# Tuning a nanobody against a Pcc1-like KEOPS subunit

The target was a Pcc1-like subunit of the KEOPS complex, or possibly one domain of it, from an unclassified Halobacteriales archaeon. The site comprised a helix, an adjacent strand and a short loop.

Target sequence: MMILHKTRGDQHATERTFRVRTAIRVPRNDGSELLADATRRVETTEGVDSAEVVELHGVDPGLSATTVRLEIRVDAKLEVAVLERRLADAPGVETVGNVERE

Starting nanobody: QVQLVESGGGLVQAGGSLRLSCAASRRDSLLYAMAWFRQAPGKEREFVAKIDWATGRATYGDSVKGRFTISRDNAEYLVYLQMDSLKPEDTAVYYCAANVFVVGGGTVTKQTYWGQGTQVTVSS

In silico complex, binder last:
């Protein structure tokens, strides 16, 4: 007799608020959209409902891009591990750390 | 340094509407929020509304929720406050504020810049 395990995914997950520390690489621009571009990369990640910058920890200019180190408040209907993984895979996101539920 | 100029204040009858505008004199890529505060004579400055600059997401003080709407023109560095269903209690000087990260000397600090205010008077 085969026993089937049904594991519920993140469907119907409760909306949660997270505090996320992240370093995001923003391609070269005139600098007028730096925080907006970084925020958009987080906010367009699958399952993220909203994102808001709460702290800026540093700005590291480079030849082709600027890296911003941010603390972002994220609302999502996701478990913390899923959010962390999806953010780490988002375009331009270099590091994801300290993903903590508020 | 960011300079803020408010406009659109004036006299309006109760139940009426008014739209305030605030213009930033400099574009600042590290601007992260803009807000409206108000101060009536003899009262402390009261939070009215805030808009996250990157996303346009808004929050409101309890006394204005449902009647006031904050919005922005991101490209022009303008923020607006649409005030509907005005009450005499809304009479105040309205101040625009900008929240900016300031980077210098290897540190990052937060700064708030204020406009000079615009008078709104709501008569019965």
């Amino acid at each position: 007799m085969m026993i089937l395990h049904k594991t519920r995914g993140d469907q119907h997950a409760t909306e949660r608020t997270f505090r996320v520390r992240t370093a995001i690489r923003v391609p070269r621009n005139d600098g007028s959209e730096l925080l907006a571009d970084a925020t958009r990369r987080v906010e367009t990640t699958e399952g993220v409902d909203s994102a808001e910058v709460v702290e800026l920890h540093g700005v590291d200019p480079g030849l082709s891009a600027t890296t911003v180190r941010l603390e972002i408040r994220v609302d999502a209907k996701l478990e913390v591990a899923v959010l962390e993984r999806r953010l780490a895979d988002a375009p331009g996101v270099e590091t994801v750390g300290n993903v903590e539920r508020e | 340094q960011v300079q803020l100029v408010e406009s659109g204040g004036g006299l309006v009858q109760a139940g009426g509407s008014l739209r305030l505008s605030c213009a930033a004199s400099r574009r600042d890529s590290l601007l992260y929020a803009m807000a409206w505060f108000r101060q009536a004579p003899g009262k402390e400055r009261e939070f009215v509304a805030k808009i996250d600059w990157a996303t346009g997401r808004a929050t409101y003080g309890d006394s204005v929720k449902g009647r006031f709407t904050i919005s922005r023109d991101n490209a022009e560095y303008l923020v607006y406050l649409q005030m509907d269903s005005l009450k005499p209690e809304d009479t105040a000087v309205y101040y625009c504020a900008a929240n900016v990260f300031v980077v210098g000397g290897g540190t990052v600090t937060k700064q708030t810049y204020w406009g000079q205010g615009t008078q709104v008077t709501v008569s019965s």

Numbering runs sequentially along each chain, not by an antibody scheme. All structures and binding effects were computed rather than measured, and may be mistaken.

Initially, the nanobody's CDR1 lay near the target's Leu35, CDR2 bridged the helix and strand around the target's Glu52, and CDR3 covered the strand from Val53 to Leu56. This design served as the current lead until a candidate surpassed it. Every change refers to the nanobody.

## 1. L30S, L31G and D52N

These changes were predicted to impair binding severely. No reliable pose emerged, so only the old contacts could be read. In CDR1, Leu30 had rested against the target's Leu34, Leu35 and Leu56, and Leu31 had grazed Leu35. Losing that hydrophobic bulk may have outweighed any relief from neutralizing CDR2's Asp52 beside the target's Glu52.

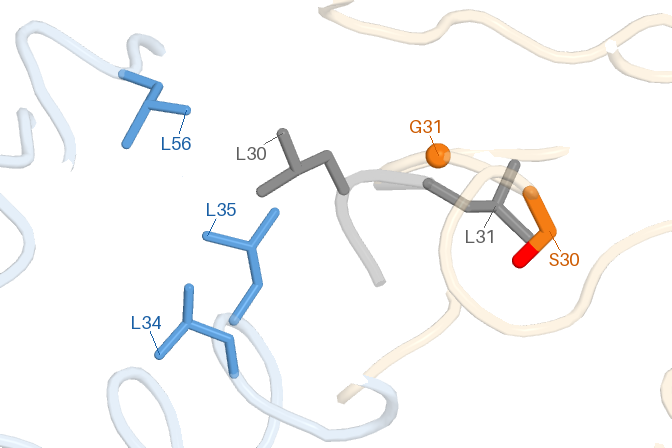
L30S and L31G are shown near the target's Leu34, Leu35 and Leu56, with old side chains gray, new ones orange and target residues blue. Only one of the repeated predictions is pictured each time, with dashes for its possible hydrogen bonds; the text follows the consensus of the predictions, so the two can differ.

## 2. S29G and R57N

The modelled interface deteriorated sharply, leaving no dependable pose. CDR1's Ser29 had only brushed the target's Gly31, while CDR2's Arg57 had leaned on its Ser50. Asparagine gave up length and positive charge near an acidic surface, and glycine may have loosened CDR1.

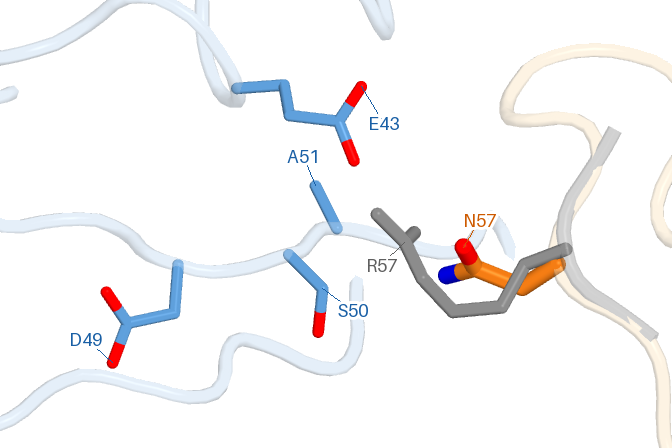
R57N is shown with the target's Glu43, Asp49, Ser50 and Ala51.

## 3. S29M, R57S and K110Y

This trio was computed to be highly unfavorable, and its placement was uncertain. CDR3's Lys110 had formed a salt bridge with the target's Glu55 and a hydrogen bond to its Val54 backbone. Tyrosine could not reproduce the charge pairing, though shortening Arg57 or enlarging Ser29 may also have mattered.

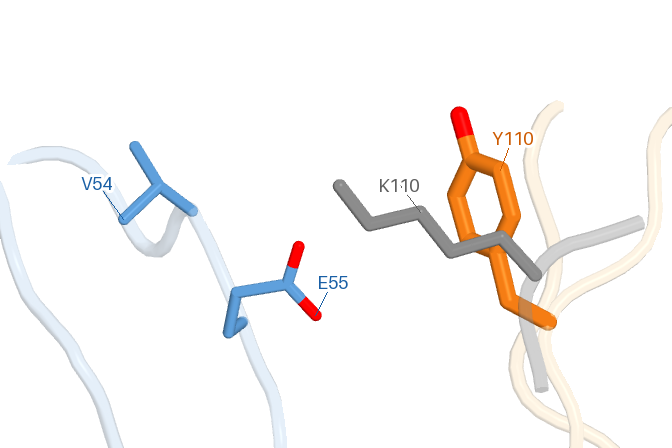
K110Y is shown with the target's Val54 and Glu55.

## 4. S29T and K50Y

The pair was expected to reduce affinity greatly, and gave no trustworthy pose. Threonine was a modest change at the interface's edge. Replacing CDR2's Lys50, which removed a salt bridge to the target's Glu52, seemed the likelier cause.

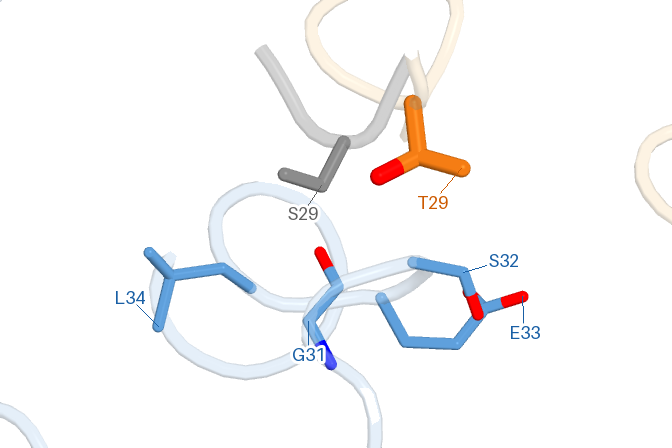
S29T is shown beside the target's Gly31, Ser32, Glu33 and Leu34.

## 5. R57H and K110S

This candidate was predicted to be very damaging and could not be placed reliably. Serine lacked Lys110's reach and charge for the target's Glu55, and histidine is usually neutral. Shedding two positive charges plausibly suited this acidic site poorly.

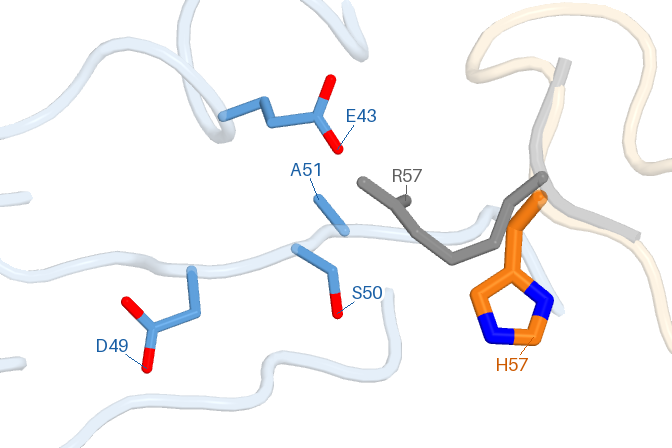
R57H is shown with the target's Glu43, Asp49, Ser50 and Ala51.

## 6. F101L and V108I

Here the modelled interface deteriorated badly, with no convincing pose. In CDR3, Phe101 had covered the target's Leu35, Val53, Glu55 and Leu56, and Val108 had met Leu56. Both replacements stayed hydrophobic, suggesting that shape mattered as well as greasiness.

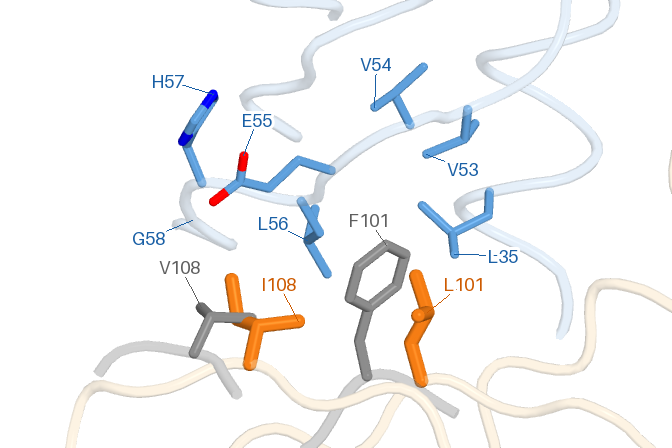
F101L and V108I are shown with the target's Leu35 and its strand from Val53 to Gly58.

## 7. L31I, R57F and V108Q

These three changes were predicted to impair binding heavily, and no clear pose resulted. Glutamine put a polar group where Val108 had touched the target's Leu56, and phenylalanine removed Arg57's charge. Either could have been costly, as could reshaping Leu31 near the target's Leu35.

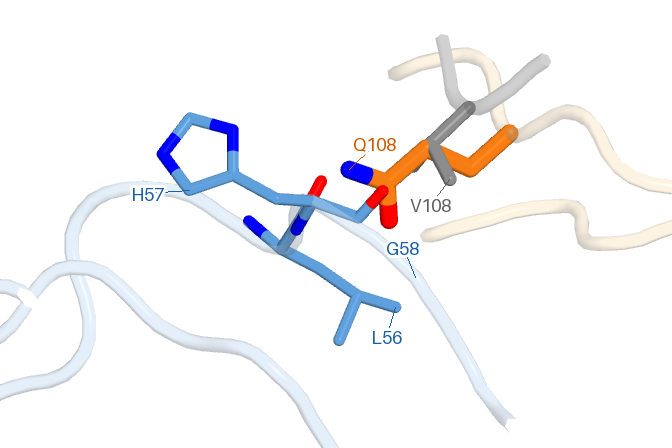
V108Q is shown with the target's Leu56, His57 and Gly58.

## 8. Y32Q and F101Y

The combination was computed to be strongly unfavorable, leaving the pose unresolved. CDR1's Tyr32 had only skimmed the target's Leu35 and Val53. Tyrosine at 101 kept the ring but added a hydroxyl, which may have been awkward in a largely nonpolar patch.

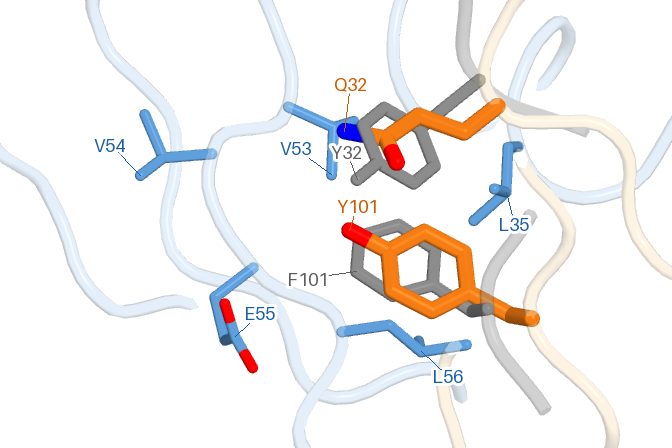
F101Y and Y32Q are shown with the target's Leu35 and Val53 through Leu56.

## 9. L31F, Y32M and D52Y

The modelled interface improved, and this candidate became the current lead. Met32 settled against the target's Val54, while Phe31, like the leucine before it, hardly reached Leu35. Tyr52 lay against the target's Glu52 and hydrogen-bonded to its Arg73, replacing a clash of like charges with a plausibly better fit.

The nanobody's Thr55 moved from the target's Glu43 to a hydrogen bond with Glu52, and Val108 gained contact with the target's His57. Lys50 lost its salt bridge, and framework Tyr77 its hydrogen bond to the target's Ser32 backbone. No single change could be credited.

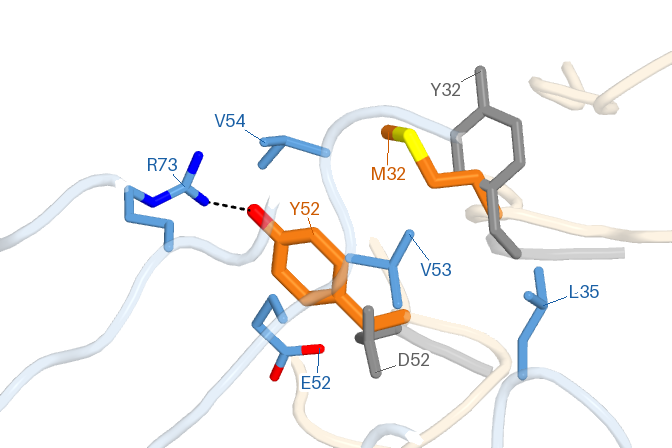
D52Y and Y32M are shown with the target's Leu35, Glu52, Val53, Val54 and Arg73.

## 10. Y52F and T55E

Affinity was expected to fall steeply with this pair, which yielded no reliable pose. Phenylalanine lacked the hydroxyl available to bond with the target's Arg73. Glutamate brought negative charge to where Thr55 had bonded to the target's Glu52, probably causing repulsion.

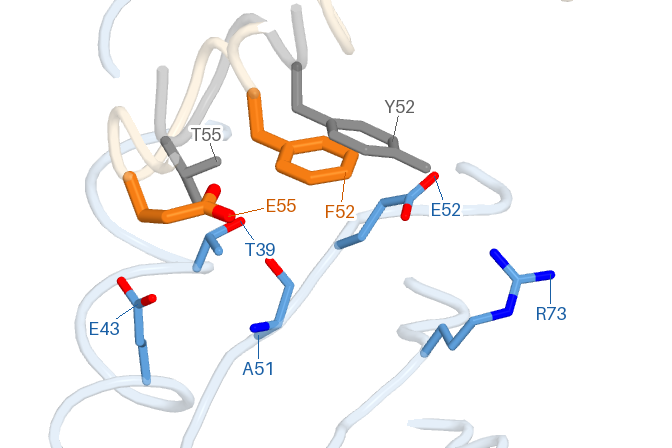
T55E and Y52F are shown with the target's Thr39, Glu43, Glu52 and Arg73.

## 11. T55R and R57H

These changes were predicted to be advantageous and were carried into the current lead. Arg55 stretched across the target's Thr39, Arg40, Glu43 and Glu52, forming a salt bridge with Glu43 despite the like charge of Arg40. His57 gave up the salt bridge that Arg57 had by then made to the target's Glu52, but hydrogen-bonded to Glu43.

Nanobody residues 55 to 57 all made backbone hydrogen bonds with the target's Glu52, while Tyr52 lost its bond to Arg73. R57H had also appeared in candidate 5, so its effect may have depended on context: here Lys110 remained and Arg55 supplied a nearby positive charge.

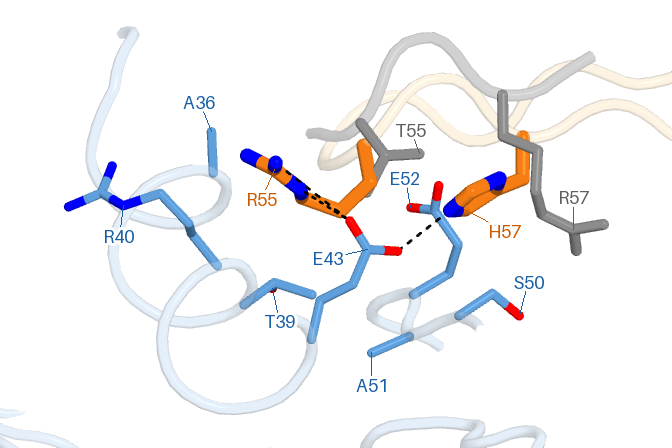
T55R and R57H are shown with the target's Thr39, Arg40, Glu43, Ser50 and Glu52.

## 12. M32Y and Y52D

Restoring these two starting residues was computed to be markedly unfavorable. Tyr32 merely grazed the target's Val53 and Val54, loosening methionine's contact with Val54. Asp52 still touched the target's Glu52, but set one acid against another. Lys50 regained its salt bridge, while Arg55 lost its backbone bond and Leu30 left the target's Leu35. The result supported Met32 and Tyr52 as a pair, without separating them.

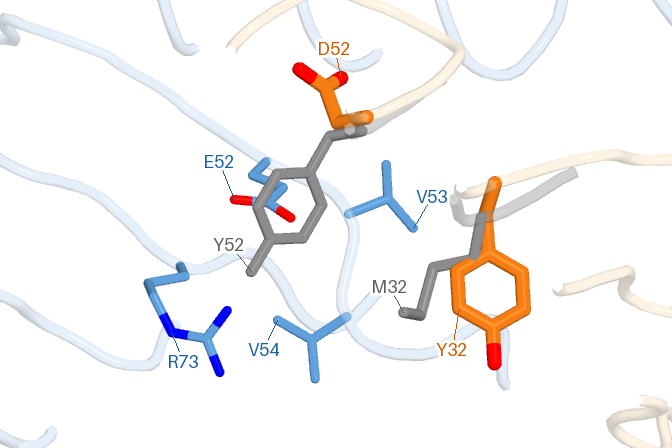
Y52D and M32Y are shown with the target's Glu52, Val53, Val54 and Arg73.

## 13. Y52H, A54N and V108I

This set was predicted to be severely damaging and produced no credible pose. Histidine shrank the ring against the target's Glu52, and asparagine added polar bulk where CDR2's Ala54 had met the target's Thr39. Isoleucine may have crowded the target's Leu56 and His57, though V108I was never tested alone.

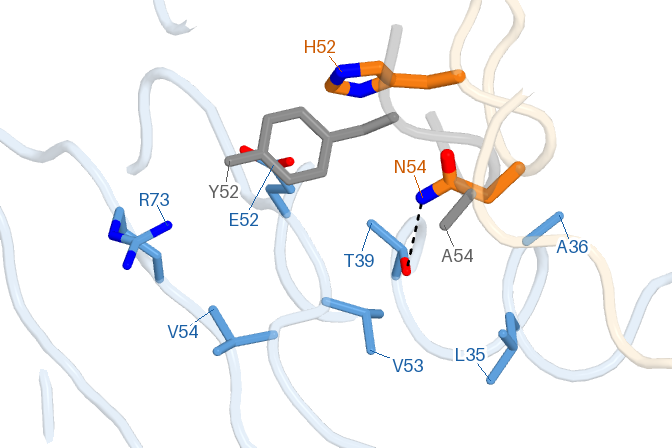
A54N and Y52H are shown with the target's Leu35, Ala36, Thr39, Glu52 and Arg73.

## 14. A54P, R55I and H57R

The trio was expected to enhance affinity and became the current lead. The pose shifted. Pro54 sat against the target's Leu35 and Ala36, and Ile55 against Ala36 and Thr39, giving the helix nonpolar partners and removing the like charge near its Arg40. Arg57 formed salt bridges with the target's Glu43 and Glu52 and a hydrogen bond to its Ala51 backbone.

Lys50 again paired with the target's Glu52, and Tyr52 hydrogen-bonded to Thr39. These gains apparently outweighed the loss of CDR2's backbone bonds to Glu52 and of Leu30's contact with the target's Leu35.

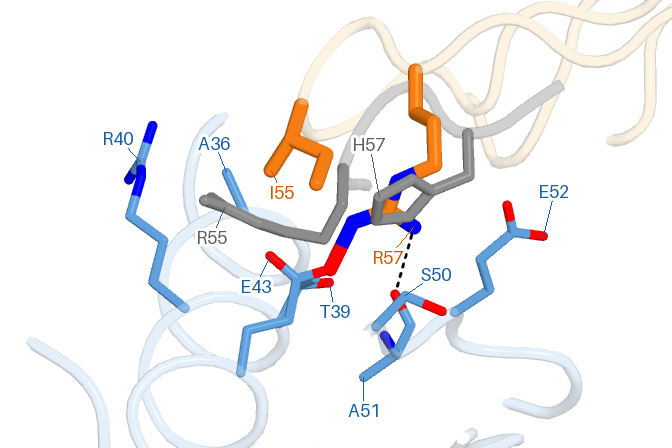
R55I and H57R are shown with the target's Ala36, Thr39, Arg40, Glu43, Ala51 and Glu52.

## 15. P54L, R57Y and V108A

The modelled interface deteriorated drastically, and no pose could be trusted. Tyrosine could not sustain Arg57's salt bridges, leucine may have crowded the helix where Pro54 had fitted, and alanine offered less surface to the target's Leu56 and His57.

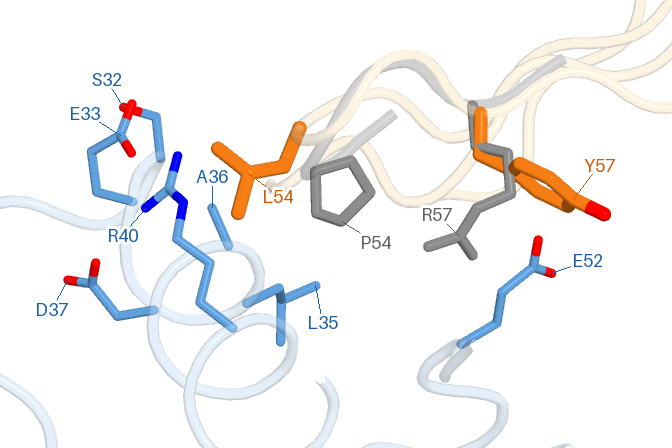
P54L and R57Y are shown with the target's Leu35, Ala36, Arg40 and Glu52.

## 16. I55K, R57V and F101M

A large loss of affinity was predicted for this candidate, whose placement was uncertain. Valine removed Arg57's charge pairing, and methionine replaced Phe101's flat ring with a flexible chain. Lysine disturbed the nonpolar contact with the target's Ala36 and Thr39, but positive charge at 55 had been accommodated in candidate 11, so charge alone was an unlikely explanation.

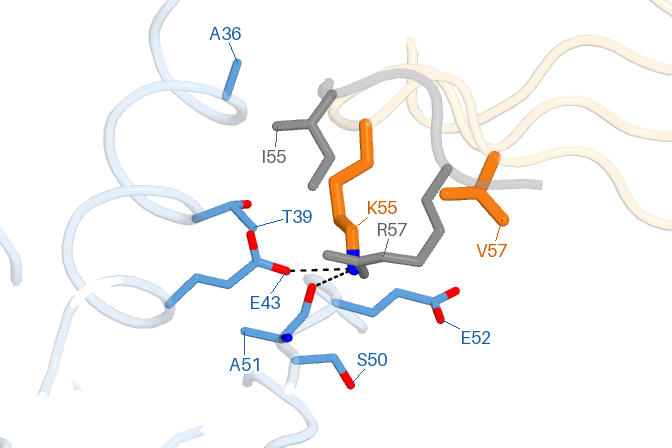
I55K and R57V are shown with the target's Ala36, Thr39, Glu43 and Glu52.

## The resulting design

Candidate 14 was the best overall, with a confidently modelled interface and far better predicted binding than the start. It carried L31F, Y32M, D52Y, A54P and T55I.

Final nanobody: QVQLVESGGGLVQAGGSLRLSCAASRRDSLFMAMAWFRQAPGKEREFVAKIYWPIGRATYGDSVKGRFTISRDNAEYLVYLQMDSLKPEDTAVYYCAANVFVVGGGTVTKQTYWGQGTQVTVSS

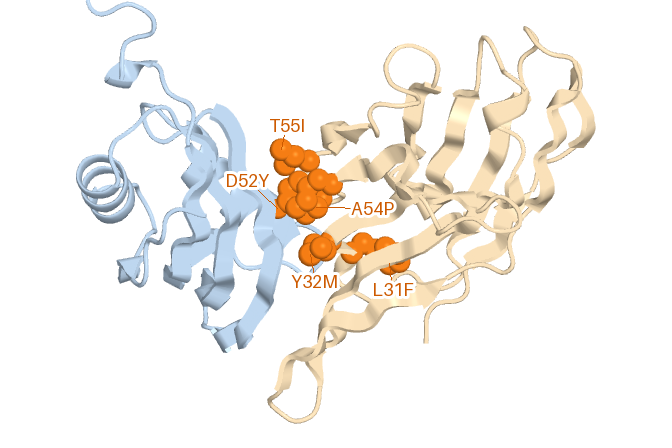
The whole final complex is shown with the target pale blue, the nanobody pale orange and side chains differing from the start as orange spheres.

## What this target wants

The predictions favored positive side chains facing the target's acids: Lys50 at Glu52, Arg57 between Glu43 and Glu52, and Lys110 at Glu55. They also favored close nonpolar packing, with Pro54 and Ile55 on the target's helix, Met32 on its Val54, Phe101 across Leu35 and the strand, and Val108 at Leu56 and His57. At nanobody position 52, they preferred tyrosine, which could both pack and hydrogen-bond.

They argued against acids near the target's Glu52, against removing positive charge without compensation, and against even conservative changes at Phe101 or Val108. Because every candidate combined changes, these preferences remained inferences about individual positions.